# Designing a minibinder for ribonuclease P protein component 2

The target is ribonuclease P protein component 2.

Target sequence: MKGLKNLPLSLRERKRYIAFKIIPEEGEDFTYSDLQAGIWNTLLDFLGEYGVSRTSFWLMKDCWDEGQKMGILRCNHKSIDVVLTSLGMIDRLGDNRITFKILNITGTINSIKKKNYCSFKG

Starting binder sequence: QEKLLYRASIYFALVQALLYADEDNNENDFWEKAEKYKNLDDLIEAMKKSADLVEEKIKKIEGSPKAKFYKKFAKKYKKKIKEIEEEAKQ

Folding the sequences together gives this model.
């Protein structure tokens, strides 16, 4: 395990955090499981299992705000474009019509949490 | 009106993120930038210009696996622009 932590920062995987909000079309409700399944299935359809694993994709359940329908996900910096295009293709979670609203993208979890707490406007 | 501007802003913020999220020091608030538009015609024009920028990026990566993802997204985005324009005339 020791050798991996000795790599220069330029060779290490850089992470990106994407804050998003789900806008339901007609006030219909969906579950967190619907969100997970919708995102996961879309990424799998585009990238396959190996492709998704190479994105380092992670949906951060502890950051999910059920009341505001806001969440945070993580991926590596080289995969941001395939993740964003995949999210942009999602129009439904289960039987519910929705739209993904991208709020901001940062390099650290502290920054993304701070911006979204202060920048939400409805 | 307000609902249509809001919808357009959501799509515009997504395209801005796609175009500019790869930059180092990326502390961008794409929704903040999108919500500054207060006139729908101005936003539609900005969306059309951003669609052109996506097409330019597709040309630069033509033949790569990523080009397929950008092409699918660009087609959907252009369709959304047309839908918003049509609704604005009603």
């Amino acid at each position: 395990m020791k050798g991996l932590k000795n790599l220069p920062l330029s060779l290490r995987e850089r992470k990106r955090y994407i804050a998003f909000k789900i806008i339901p079309e007609e006030g219909e409700d969906f579950t967190y499981s619907d969100l997970q399944a919708g995102i996961w299935n879309t990424l799998l359809d585009f990238l396959g299992e190996y492709g998704v694993s190479r994105t380092s994709f992670w949906l951060m359940k502890d950051c999910w705000d059920e009341g505001q329908k806001m969440g945070i996900l993580r991926c590596n910096h080289k995969s941001i474009d395939v993740v964003l295009t995949s999210l942009g293709m999602i129009d439904r979670l289960g039987d519910n019509r929705i739209t993904f609203k991208i709020l901001n993208i940062t390099g650290t979890i502290n920054s993304i949490k701070k911006k979204n707490y202060c920048s939400f406007k409805g | 009106q307000e609902k249509l501007l809001y919808r357009a802003s959501i799509y515009f913020a997504l395209v801005q993120a796609l175009l500019y999220a790869d930059e180092d020091n990326n502390e961008n608030d794409f929704w903040e930038k999108a919500e500054k538009y207060k006139n729908l015609d101005d936003l539609i024009e900005a969306m059309k210009k951003s669609a052109d920028l996506v097409e330019e990026k597709i040309k630069k990566i033509e033949g790569s696996p990523k080009a397929k993802f950008y092409k699918k997204f660009a087609k959907k985005y252009k369709k959304k622009i047309k839908e918003i324009e049509e609704e604005a005339k009603q």

Every structure and outcome here is a computed prediction, with no experiment to confirm it.

## The faces of binder helices 1 and 4

Trial 1. Y11I+F69A, compared with the starting binder, produces much tighter predicted binding. In binder helix 1, Y11 rests on target T99, whereas I11 has no lasting contact. In helix 4, F69 lies against target F46, L47 and V82, and A69 keeps only F46. Binder D24 also loses its salt bridge to target R14.

Lost contacts do not explain a gain. Removing bulky rings may let the helices settle more comfortably, but neither substitution can be credited alone. This variant becomes the working design.

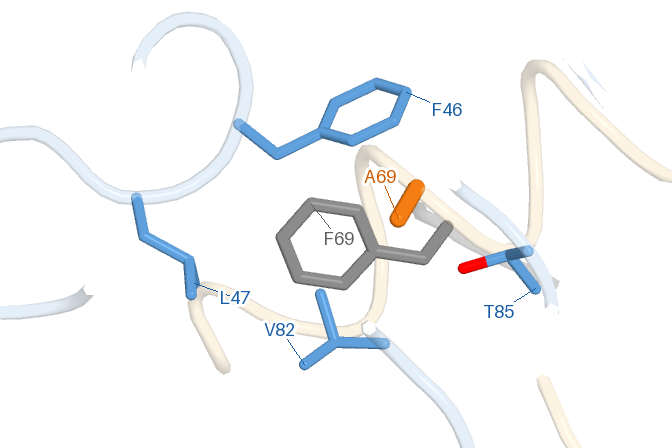
F69A is shown with target F46, L47, V82 and T85, with the old side chain in gray, the new one in orange and target residues in blue. The close-ups each come from a single predicted structure, whose polar contacts are dashed; the text counts only contacts that most of the models share.

Trial 2. Y6N+E27S+K72R+F73K is worth a look because it is predicted to impair binding severely. The variant cannot be placed reliably, so only the old contacts offer clues. Binder Y6 hydrogen-bonds to target K101, binder K72 pairs with target D45, and binder E27 has no steady partner. Binder F73 covers target T85, G88 and M89. A flat ring suits the shallow surface over a glycine, so a charged lysine there is a plausible cause. The working design is unchanged.

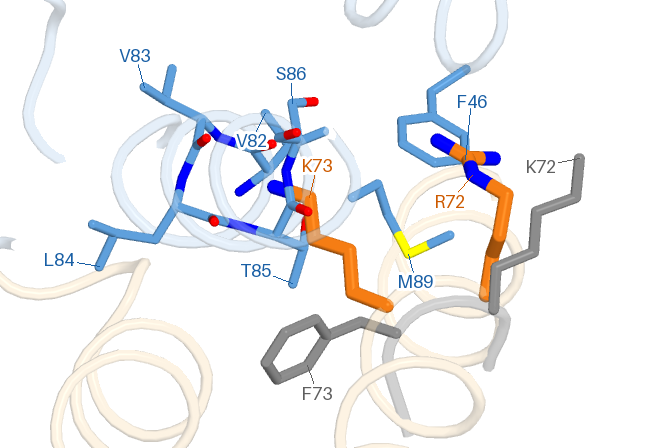
F73K and K72R are laid onto the earlier pose, beside target F46, V82, V83, L84, T85, S86 and M89.

Trial 3. Swap in I10H+L18E+K76N and the predicted result is a far weaker binder, with no trustworthy placement on the target. In the working design, I10 leans on target K101, and L18 on target D81, L84 and T85. Binder K76 forms a salt bridge with target D91 and hydrogen-bonds to the backbone of G88 and M89.

Each change carries a possible cost: histidine makes a hydrophobic contact more polar, glutamate brings negative charge toward target D81, and asparagine lacks lysine's reach and charge. None is kept.

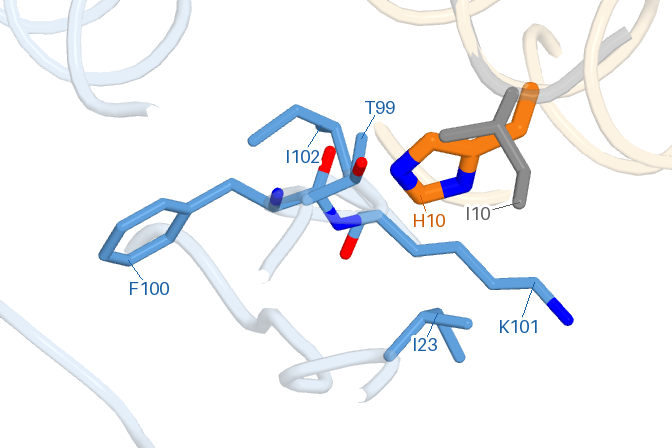
I10H is laid onto the earlier pose, beside target I23, T99, F100, K101 and I102.

Trial 4. After L14M+A21V+K66A, the binder is expected to bind more loosely. Helix 1 actually touches more of the target. Its M14 adds target L84 and L87 to leucine's contacts with G88 and I102, and its V21 settles against target I80 and I105, which alanine only grazes.

In helix 4, however, A66 gives up the lysine's salt bridge to target D81 and hydrogen bond to the K78 backbone. The extra packing may not repay those polar losses, and the variant is set aside.

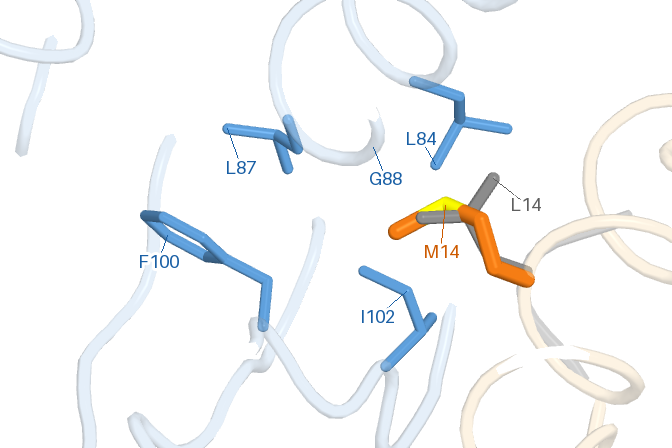
L14M is shown with target L84, L87, G88, F100 and I102.

Trial 5. L18K+E27K+A69K is flagged as probably far looser than the working design in prediction. No dependable complex emerges. Lysines replace binder L18, which lies on target D81, L84 and T85, binder A69, which touches target F46, and the unengaged binder E27.

A lysine near target D81 might look attractive, yet variants with either charge at binder position 18 fare badly. That suggests a need for hydrophobic packing, though both carry other substitutions. The working design stands.

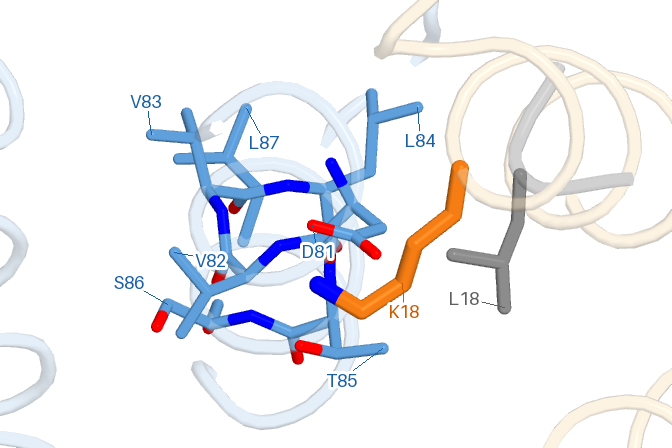
L18K is laid onto the earlier pose, beside target residues D81 through L87.

Trial 6. Y6K+K68W+K76V makes the design bind much worse in the model. Binder K6 loses the tyrosine's hydrogen bond to target K101. Binder W68 still touches target F46 but drops the lysine's hydrogen bond to the D45 backbone. Binder V76 stays on target M89 while losing the backbone hydrogen bonds and the D91 salt bridge. Binder F30 and W31 also lose some packing.

Hydrophobic side chains can replace a lysine's carbon chain but not its charged tip, which may account for the decline. The substitutions are discarded.

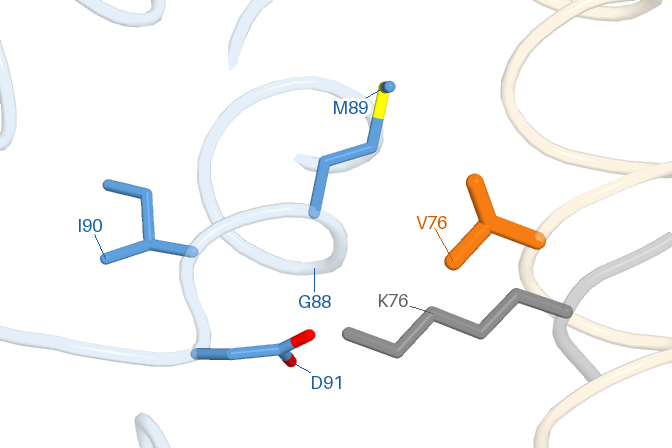
K76V is shown with target G88, M89, I90 and D91.

## The binder's helices and their adjoining loops

Trial 7. A21P+D29S+F73Y produces predicted binding about equal to that of the working design. Binder P21 and S29 shed only faint contacts, and Y73 covers target T85, G88 and M89 as phenylalanine does, consistent with a site that accepts either ring. Elsewhere, binder K76 loses its hydrogen bonds to the target backbone, while gains include a salt bridge from binder R7 to target E25. These shifts may cancel, and the variant is not adopted.

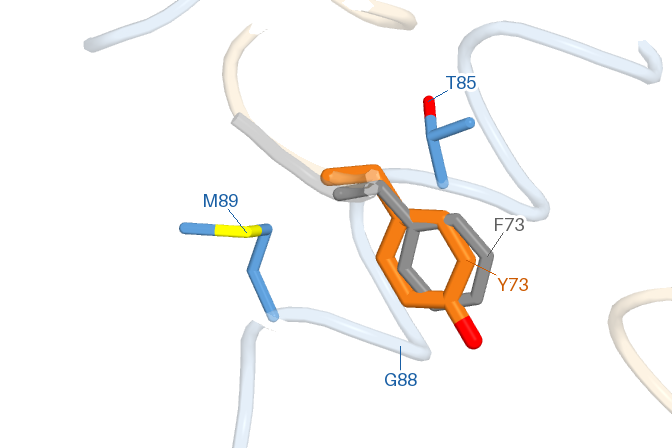
F73Y is shown with target T85, G88 and M89.

Trial 8. I10F+A13E+Y70R deserves attention because it sharply impairs computed binding. Binder F10 spreads from target K101 onto T99 and F100, while binder E13 loses alanine's light touch on target I102. Binder R70 trades tyrosine's hydrogen bond and packing with target D81 for a salt bridge.

The whole binder shifts, so that its W31 no longer rests on target K101 and L103 and its K66 releases the target K78 backbone. The local gains seem to come at the expense of the overall fit. Nothing carries forward.

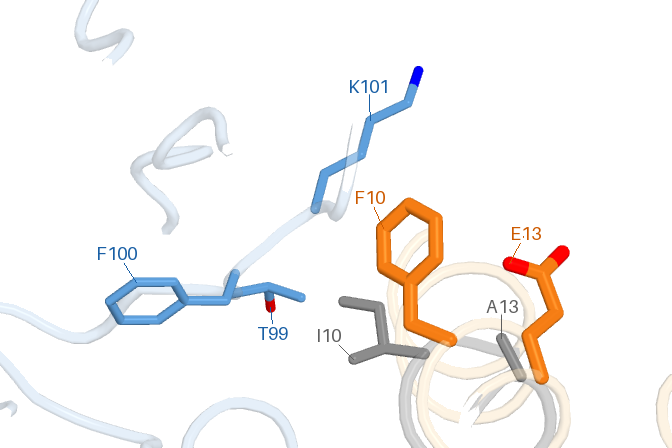
I10F and A13E are shown near target T99, F100 and K101, with the old binder laid onto the new pose.

Trial 9. Swap in I10V+E27D+W31F+K72R and the design ends up a weaker predicted binder. All are conservative changes. Binder V10 still meets target K101, binder D27 brushes target K115, and binder R72 keeps lysine's contacts with target D45, F46 and M89.

Binder F31, however, loses tryptophan's packing and backbone hydrogen bond with target L103, and binder K76 lets go of the target backbone. Either loss could explain the result. The working design stays as it is.

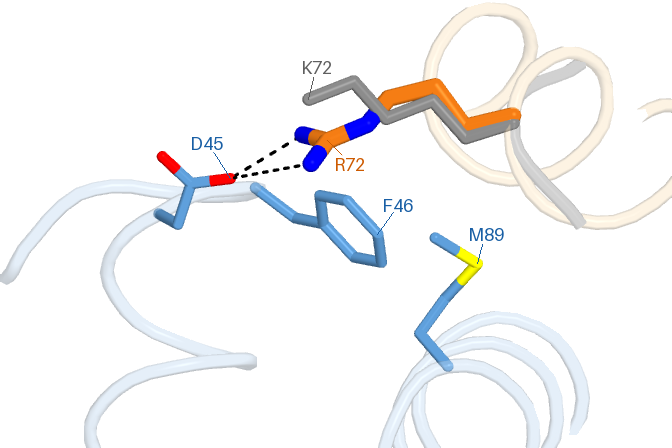
K72R is shown with target D45, F46 and M89.

Trial 10. After N26E+D29N+P65I+K72A, the binder is predicted to bind tighter. Its previously unengaged position 26 now makes a backbone hydrogen bond with target G107, and its N29 turns a glancing contact with target N104 into packing and a hydrogen bond. Between them, binder E27 gains contact with target T106 and a salt bridge to K115.

Binder I65 reaches target L47, whereas proline only skims F46. Binder A72 loses the salt bridge to target D45 but stays against F46 and M89. Better seating of the loops plausibly outweighs that loss, and all four substitutions enter the working design.

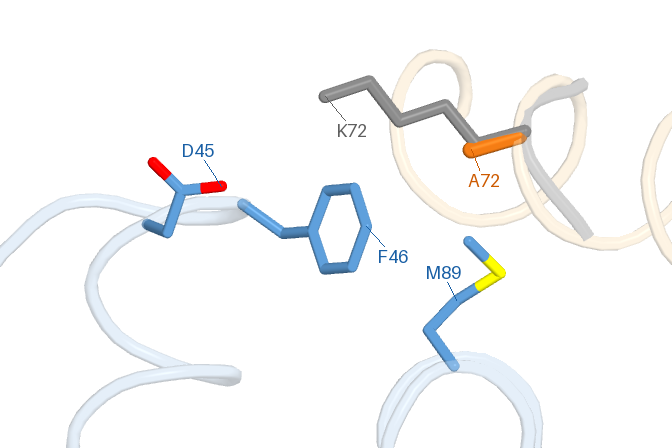
K72A is shown with target D45, F46 and M89.

## Around target K78, D81 and V82

Trial 11. L14I+E23L+K66D is flagged for looser predicted binding than the working design. Binder I14 only grazes the site where leucine rests on target I102, while binder L23 gains contacts with target R16 and I80.

Binder D66 still touches target V82 but loses the bonds to K78 and D81, and puts an acid near an acid. Binder K57 pairs with target D81 instead, apparently without making up the difference. The variant is dropped.

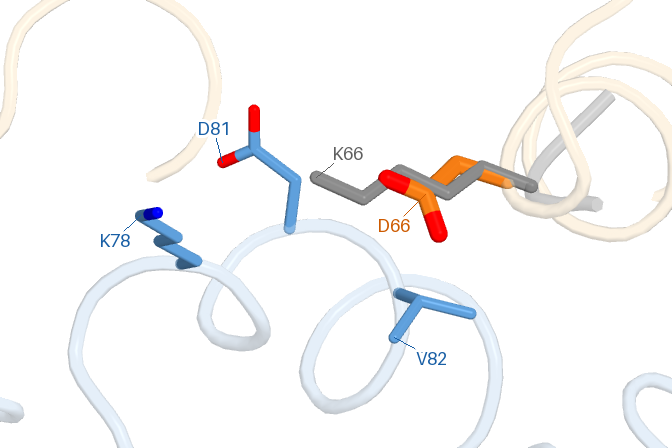
K66D is shown with target K78, D81 and V82.

Trial 12. E26L+K66D+A72L makes the modelled binding far worse. Binder D66 again loses the lysine's bonds, and K57 again turns to target D81. Binder L26 touches target R16 in place of bonding to G107, and its neighbours loosen too: binder E27 loses packing and N28 loses its backbone bond to target I105. Binder L72 keeps target F46 but not M89.

Disturbing the loop as well as position 66 may explain the larger decline. The working design is retained.

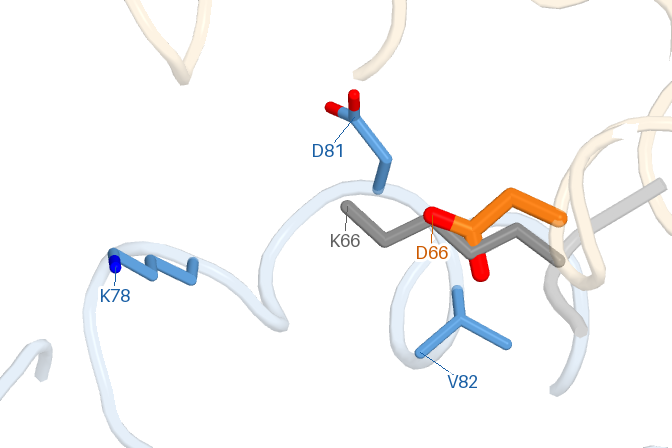
K66D in this variant is shown beside target K78, D81 and V82.

Trial 13. L14F+I65T+K66W+A72W, compared with the working design, produces much looser predicted binding. Binder F14 adds contacts with target L84, L87 and G88, while W72 reaches the same target residues as alanine. Binder T65 leaves target L47, and binder W66 lies on target L47 and V82 without the lysine's polar bonds.

Variants with alanine, aspartate or tryptophan at binder position 66 all lose ground, which points to the lysine's importance, although it is never changed alone. These substitutions are not kept.

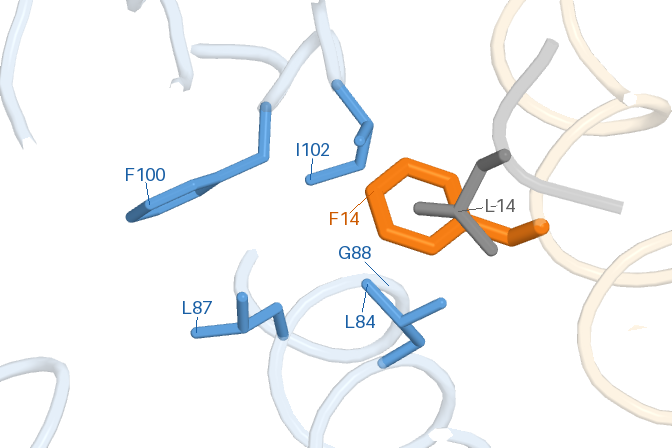
L14F is shown with target L84, L87, G88, F100 and I102.

## Along the target strand from T99 to T106

Trial 14. Y6E+E23D+E26S+K79R is worth a look because it hardly moves predicted binding. Binder E6 loses the hydrogen bond to target K101, and binder S26 exchanges the backbone bond to target G107 for faint contact with I105 and T106. Binder D23 just reaches target R16, and binder position 79 remains unengaged.

The lost bonds therefore look dispensable, suggesting that the earlier declines involving binder Y6 owe more to the accompanying substitutions. The working design does not change.

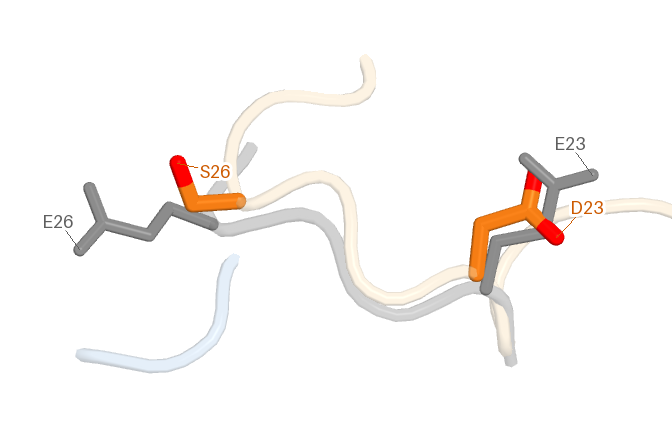
E26S and E23D are shown, with no target residue near enough to be drawn.

Trial 15. Swap in Q1N+F30I and the binder is expected to bind much like the working design. Its position 1 has no lasting target contact either way. Binder I30 still rests on target I105 but lacks the backbone bond to L103. Binder N28 and N29 also lose hydrogen bonds, while L14 gains contact with target L84. The contacts do not readily explain why the losses cost so little. Neither substitution is adopted here.

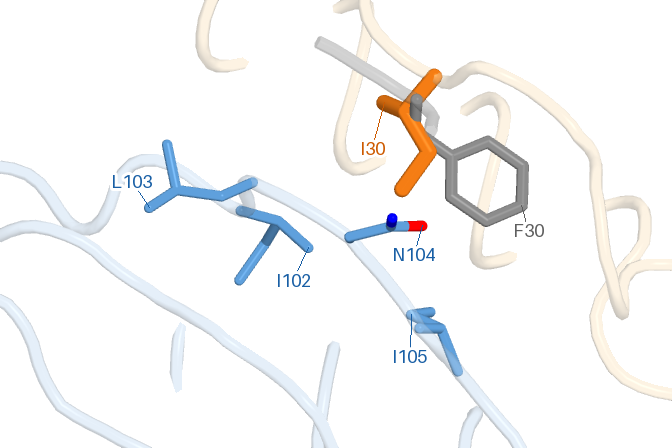
F30I is shown with target I102, L103, N104 and I105.

Trial 16. After L14Q+N28V+F30I, the binder is predicted to bind tighter. Binder Q14 trades leucine's packing on target I102 for a hydrogen bond to the F100 backbone, which a hydrocarbon side chain cannot offer. Binder V28 keeps the backbone pairing with target I105 but loses the bond to N104. Binder I30 now lies across target I102, N104 and I105 with the L103 backbone bond intact. In helix 1, I10 gains target I23 and T99, and A17 gains target I102, though F73 in helix 4 leaves target M89.

Since F30I brings no gain alongside Q1N, the benefit probably involves L14Q, N28V or the combination. All three are carried forward.

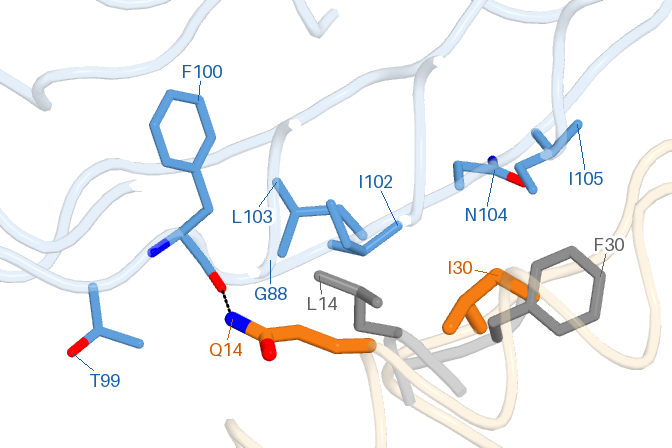
F30I and L14Q are shown with target G88, T99, F100 and I102 through I105.

## The whole interface

The best design comes from trial 16 and carries Y11I+L14Q+N26E+N28V+D29N+F30I+P65I+F69A+K72A. Its interface is modelled with confidence, and its predicted binding is far better than that of the starting binder.

Final binder sequence: QEKLLYRASIIFAQVQALLYADEDNEEVNIWEKAEKYKNLDDLIEAMKKSADLVEEKIKKIEGSIKAKAYKAFAKKYKKKIKEIEEEAKQ

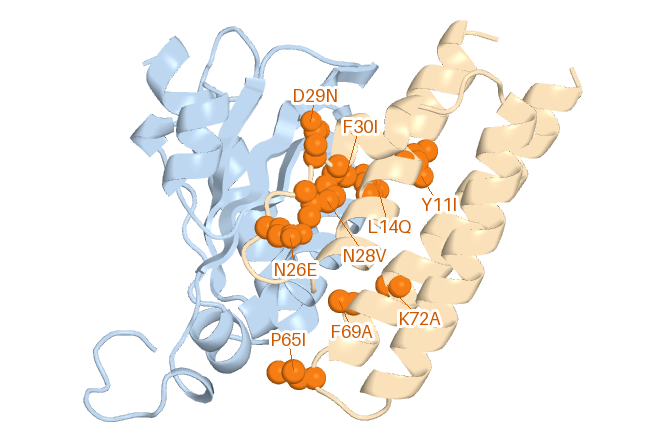
The final complex shows the target in pale blue and the binder in pale orange, with side chains that differ from the start as orange spheres.

Because every trial combines substitutions, preferences at single positions are inferences. Along the target's helical surface, the predictions favor hydrophobic packing bordered by lysines. Binder L18 rests on target D81 and T85, and phenylalanine or tyrosine at binder position 73 covers target T85 and G88. Binder K66 and Y70 hold target D81, while binder K76 reaches target D91 and the G88 backbone. Near target F46 and L47, the favored combination is alanine at binder positions 69 and 72 with isoleucine at 65.

Along the target strand, the predictions favor backbone pairing from binder positions 28, 30 and 31 to target I105 and L103. Binder I10, I30 and W31 supply the packing, and a glutamine at position 14 can bond to the target F100 backbone. Binder positions 1, 6, 21, 23 and 79 appear more tolerant.

The predictions argue against charges at binder positions 18 and 73, replacing K66 or K76, shrinking W31, and adding bulk at 10 or 69. Extra packing or a new salt bridge is generally not favored when it comes at the cost of the bonds made by K66 or the binder's fit along the strand.